Designing a minibinder against an HxlR family transcriptional regulator

The target is an HxlR family transcriptional regulator from Ilumatobacter fluminis, possibly one domain of it, with the sequence: MKLTELGEQRCPMAQALGEIGDAWSLLILREAFYGRRRFSEFVEHTEAQKTVVSARLKQLVGAGILERERYSEAPTRHHYVLTEKGRDLAGVMVMLTEWGRRWVDRDEPEVTLVHAPCEHDLRPQLQCAECGDRVADGSITARFSRHQTGSPG

The starting design is a 79-residue minibinder with the sequence: GMSKEEREERIKKLYQEFVEEVERIFGDRNSELFDKALEELRELAIEALKDPDYDLDDLEGDFEFLKSEFADKLEKLNQ

The site spans helices, strands and loops of the target and is rich in positive charge. The binder meets it mainly with its acidic third helix. Binder Asp57 and Glu60 form salt bridges with target Lys50, binder Asp62 with target Arg68, and binder Asp72 with target Lys58. Binder Asp58 hydrogen-bonds to target Ser40, while binder Phe65 lies among target Val61, Arg68 and Tyr80. The binder's second helix and the loop after it reach target Thr76 and Arg77.

All structures and binding effects here are predictions from modelled interfaces, and none is measured. Each round mutates the reference, meaning the best design so far, and mutations carry forward only when the variant improves on it.

Round 1. Introducing Asp57Glu + Phe65Leu is predicted to lower binding sharply. In the reference, binder Asp57 rests against target Ser40 and pairs with target Lys50, while the binder's Phe65 ring covers target Val61, Arg68 and Tyr80. Glutamate keeps the charge but adds length, and leucine offers less surface than the ring. The variant cannot be placed reliably on the target, and either mutation could be responsible.

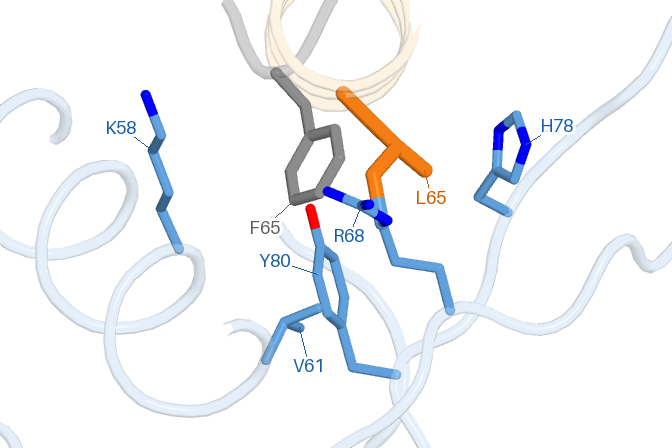
Phe65Leu is shown near target Val61, Arg68 and Tyr80, with the old side chain gray, the new one orange and target residues blue. Throughout, dashed lines are the polar contacts of just the one model drawn; the text counts only contacts that most of the models share.

Round 2. Against the reference, Glu47Phe + Phe65Glu is computed to be far worse. Binder Glu47 originally touches target Thr76, but the variant has no dependable binding arrangement in which to trace new contacts. Replacing the binder's Phe65 ring with a charge beside nonpolar target Val61 is plausibly costly, although the pair does not separate the two effects.

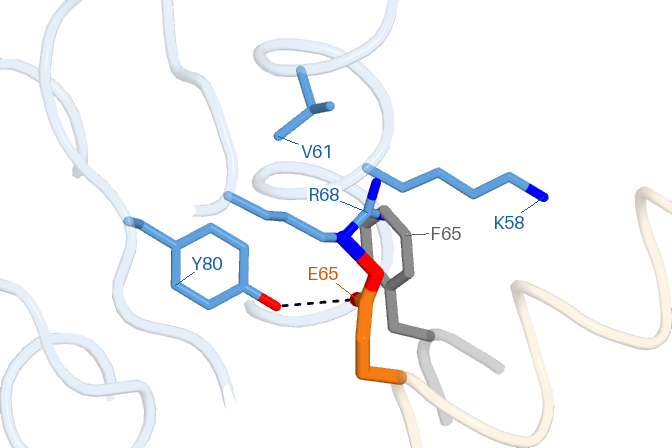
Phe65Glu is shown with target Lys58, Val61, Arg68 and Tyr80.

Round 3. The Glu47His variant, built from the reference, is predicted to be the weaker binder. This second-helix side chain shifts its contact along a target loop, from Thr76 to Pro75. Losing a negative charge near a basic site may matter, though the glutamate makes no salt bridge.

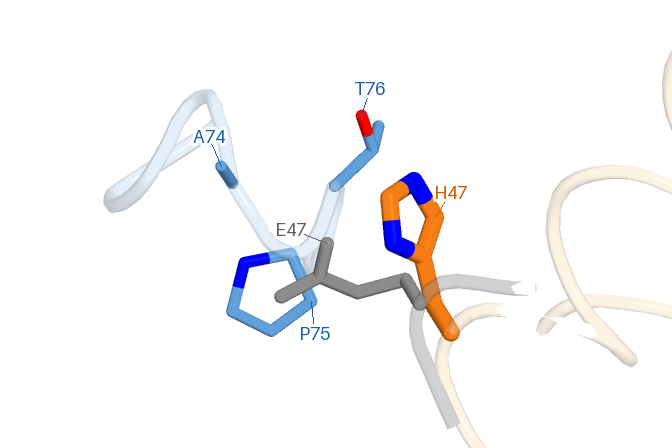
Glu47His is shown with target Ala74, Pro75 and Thr76.

Round 4. For Glu47Leu + Tyr54Asn, we expect weaker binding than the reference's. The leucine keeps the contact with target Thr76. In the binder's loop, Tyr54 lies against target Arg77, whereas the smaller asparagine only grazes target Thr76 and Arg77. A new hydrogen bond from binder Asp62 to target His78 does not offset the loss, which cannot be assigned to either mutation.

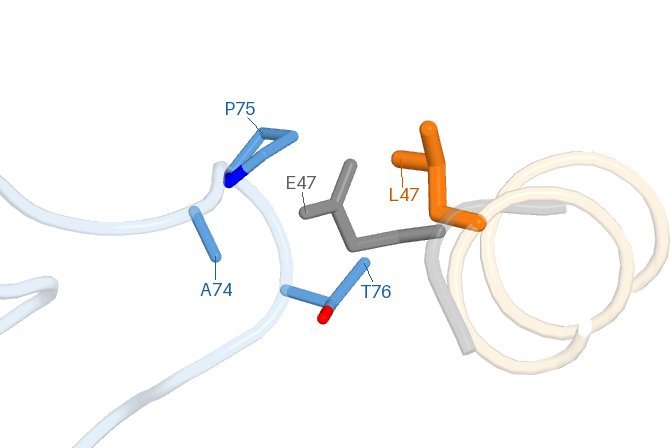
Glu47Leu is shown beside target Ala74, Pro75 and Thr76.

Round 5. Introducing Tyr54Pro is predicted to leave binding about unchanged. Proline gives up the contact with target Arg77, and binder Phe65 loses touch with target Val61 and Tyr80. Meanwhile binder Asp62 settles against target His78 and hydrogen-bonds to it, which may compensate. The tyrosine appears dispensable here, but the mutation brings no gain and is not kept.

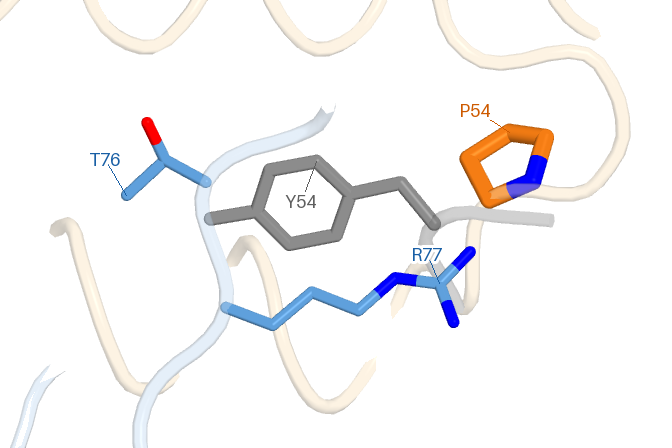
Tyr54Pro is shown with target Thr76 and Arg77.

Round 6. Compared with the reference, Asp58Glu is modelled as far worse. Binder Asp58 sits against target Arg38 and hydrogen-bonds to both the backbone and side chain of target Ser40. With glutamate, no convincing complex emerges. Because the charge is unchanged, the likely cause is geometry: one extra methylene may push the carboxylate past its partners.

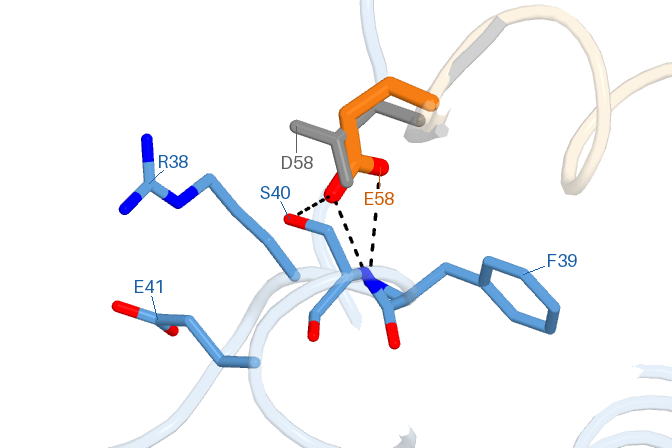
Asp58Glu is shown with target Arg38, Phe39, Ser40 and Glu41.

Round 7. Built from the reference, the Ser68Ile variant is the weaker binder in the prediction. Binder Ser68, on the third helix, both touches target Lys58 and hydrogen-bonds to it. Isoleucine keeps the contact but has no hydroxyl, which suggests that the polar interaction is worth more here than added bulk.

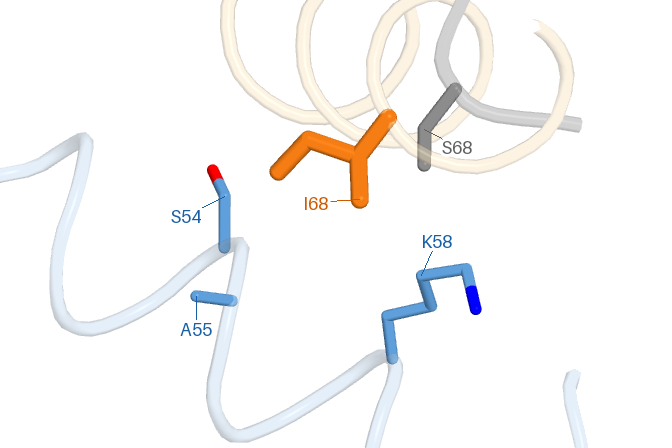
Ser68Ile is shown with target Ser54, Ala55 and Lys58.

Round 8. For Phe65Glu + Ser68Gln, we expect binding far weaker than the reference's. The pair removes the ring facing target Val61, Arg68 and Tyr80, along with the hydroxyl bonded to target Lys58, and the binder's placement becomes uncertain. Every variant so far without an aromatic ring at binder position 65 fares very badly, although each carries a second mutation.

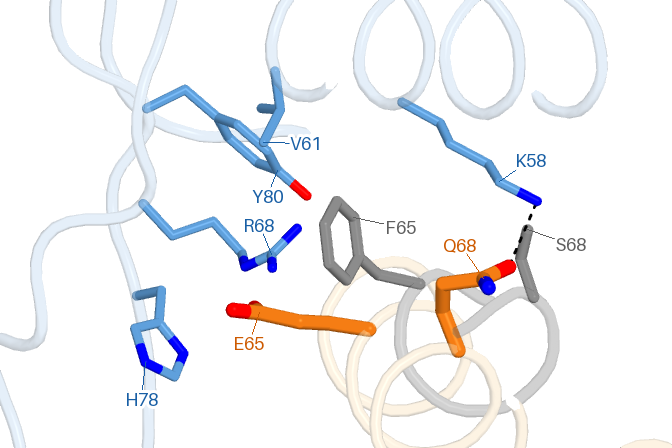
Phe65Glu + Ser68Gln is shown with target Lys58, Val61, Arg68 and Tyr80.

Round 9. Introducing Glu60Ala is predicted to lower binding. Binder Glu60 lies along target Lys50 and forms a salt bridge with it, whereas the short, neutral alanine makes no lasting contact. The bridge therefore seems useful even though binder Asp57 pairs with the same lysine in the reference.

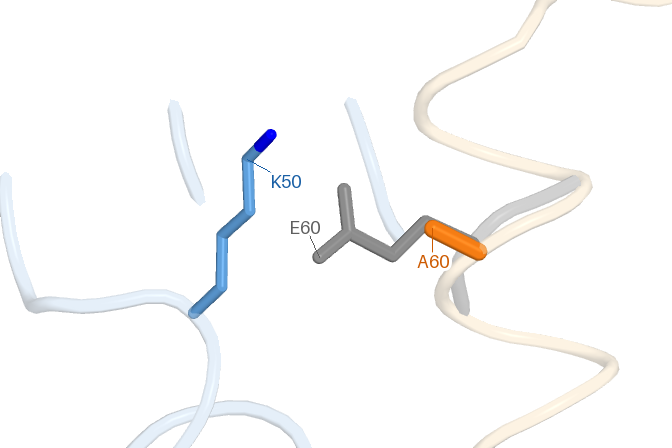
Glu60Ala is shown with target Lys50.

Round 10. Set against the reference, Glu47Thr + Asp62Asn is computed to be worse. Binder residue 47 moves its contact from target Thr76 to Pro75. Binder Asn62 touches target His78, but offers target Arg68 only a hydrogen bond in place of the salt bridge. Each mutation removes a negative charge facing a basic site, so either may contribute.

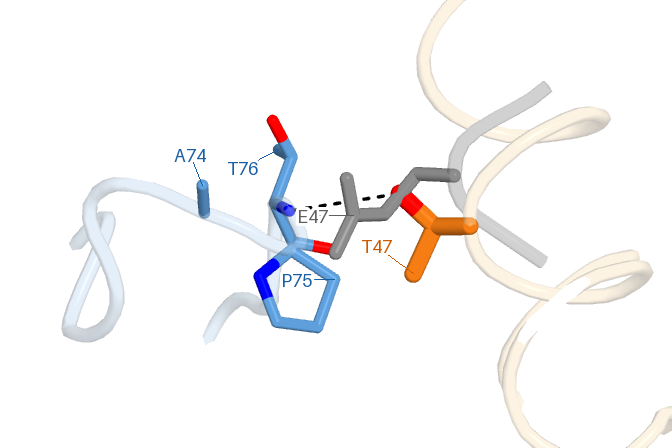
Glu47Thr is shown near target Ala74, Pro75 and Thr76.

Round 11. The Phe65Trp variant, made from the reference, is predicted to be the stronger binder. Tryptophan keeps the contacts with target Val61, Arg68 and Tyr80 and also reaches target Lys58, which gains a salt bridge from binder Glu69. The larger ring probably covers more of this patch, including the hydrocarbon stems of lysine and arginine. This variant becomes the reference.

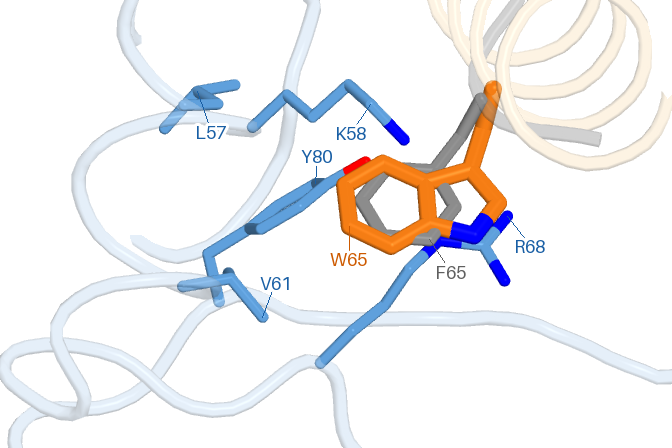
Phe65Trp is shown with target Leu57, Lys58, Val61, Arg68 and Tyr80.

Round 12. For Asp55His, we expect binding on par with the reference's. In the binder's loop, Asp55 only brushes target Ser40, while histidine makes fuller contact. The backbone of binder Ser68 also gains a hydrogen bond to target Lys58. These additions bring no clear benefit, and the aspartate stays.

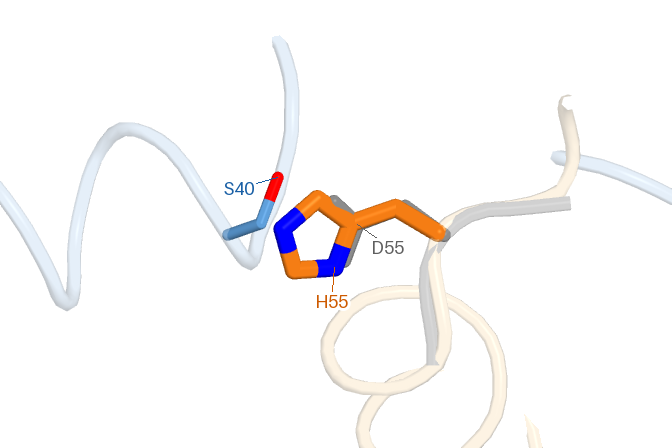
Asp55His is shown with target Ser40.

Round 13. Introducing Leu44Met is predicted to leave binding intact. Binder Leu44, on the second helix, touches target Thr76 in the starting design but has no persistent contact in the current reference, and methionine makes none either. Binder Tyr54 picks up a contact with target Pro75 without evident gain, so the reference stands.

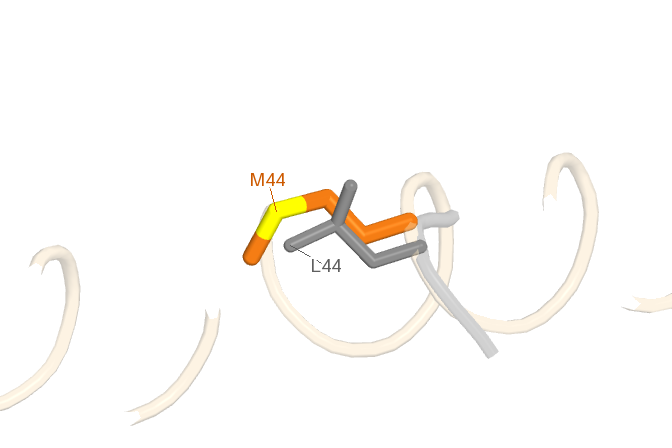
Leu44Met is shown with no target residue near enough to draw.

Round 14. Relative to the reference, Leu44Met + Asp62Glu is modelled as better. The methionine again makes no lasting contact. Binder Glu62 keeps the salt bridge to target Arg68 and now lies against target His78, hydrogen-bonding to its backbone and side chain. Binder Tyr54 gains a contact with target Pro75 and a hydrogen bond to the backbone of target Thr76, while the backbone of binder Asp53 loses one to target Arg77. Since Leu44Met alone is neutral, the longer reach of glutamate is the likely cause. Both mutations carry forward.

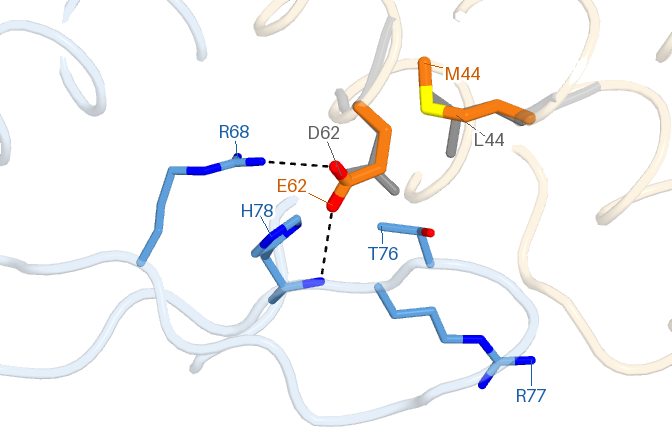
Leu44Met + Asp62Glu is shown with target Arg68, Thr76, Arg77 and His78.

Round 15. Derived from the reference, the Gln16Asp variant is predicted to be neither stronger nor weaker. Neither side chain at this first-helix position engages the target. Binder Asp58 gains a hydrogen bond to the backbone of target Phe39, and binder Tyr54 loses its bond to the backbone of target Thr76. The mutation is dropped.

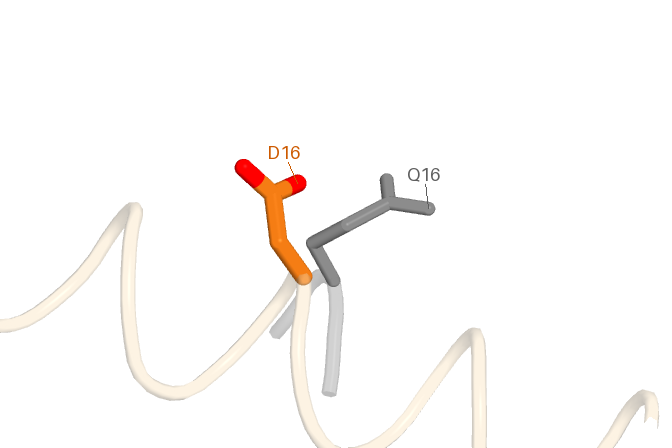
Gln16Asp is shown with no target residue close enough to appear.

Round 16. For Glu47Asp + Glu64Leu, we expect stronger binding than the reference's. Binder Asp47 keeps the negative charge and the contact with target Pro75, but loses the hydrogen bond that glutamate now makes to the backbone of target Thr76. On the third helix, binder Glu64 touches only target Ser54, whereas leucine nestles against target Lys50, Thr51 and Ser54. Broader nonpolar contact could explain the gain, but neither mutation is tested alone. Both enter the reference.

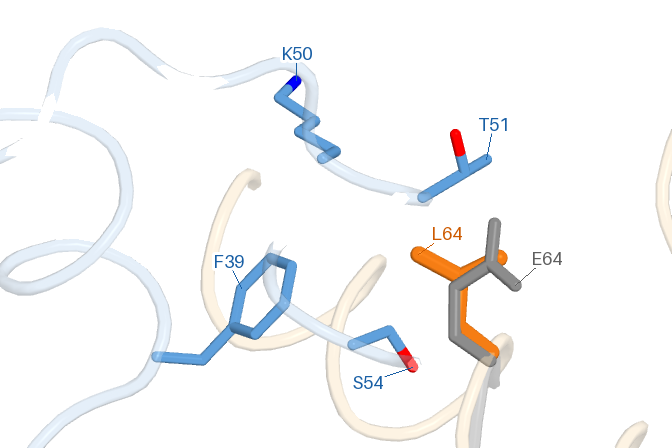
Glu64Leu is shown with target Phe39, Lys50, Thr51 and Ser54.

Round 17. Introducing Leu64Glu + Leu77Glu is predicted to lower binding. Restoring glutamate at binder position 64 gives up target Lys50 and Thr51, leaving only Ser54. Binder residue 77 has no stable target contact in either form. The result fits a preference for leucine at position 64, although Leu77Glu could also disturb the binder's own third helix. Neither mutation is kept.

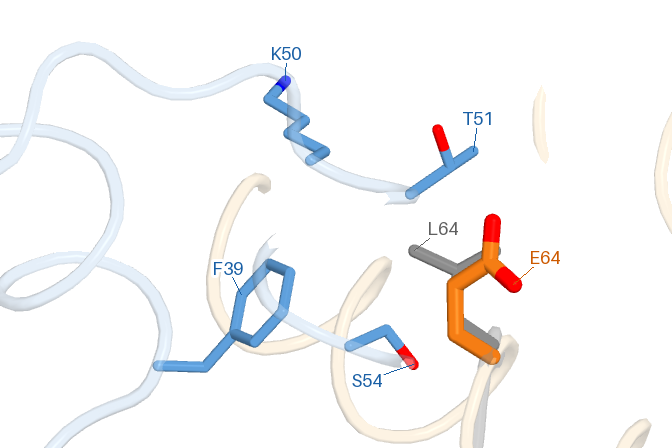
Leu64Glu is shown beside target Phe39, Lys50, Thr51 and Ser54.

The best design overall comes from round 16 and carries Leu44Met + Glu47Asp + Asp62Glu + Glu64Leu + Phe65Trp. It is predicted to bind far better than the starting design, and its interface is modelled with confidence.

Its sequence is: GMSKEEREERIKKLYQEFVEEVERIFGDRNSELFDKALEELREMAIDALKDPDYDLDDLEGEFLWLKSEFADKLEKLNQ

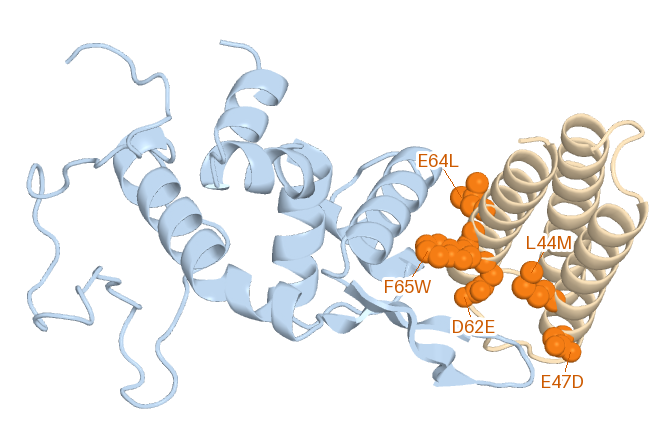
The final complex is shown with the target pale blue, the binder pale orange and the side chains that differ from the start as orange spheres.

For this target, the predictions favor an acidic helix with well-placed nonpolar side chains. At binder position 65 they favor a large aromatic ring, tryptophan over phenylalanine, facing target Lys58, Val61, Arg68 and Tyr80. Leucine at binder position 64 appears to suit target Lys50, Thr51 and Ser54, though that evidence comes from paired mutations.

The length of each acid also seems to matter. The predictions favor a short aspartate at binder position 58 for target Ser40, and a longer glutamate at binder position 62 to span target Arg68 and His78. They also favor binder Glu60 opposite target Lys50, and the small hydroxyl of binder Ser68 opposite target Lys58. Binder Asp51, Asp57, Glu69 and Asp72 supply further modelled salt bridges whose individual value is untested. Binder positions 16, 44, 54 and 55 tolerate the single substitutions tried.

The predictions argue against lengthening binder Asp58, trimming Glu60 to alanine or replacing Ser68 with isoleucine. With less certainty, because most of these variants carry a second mutation, they also argue against removing the acid at binder position 47 or 62, or the aromatic ring at 65.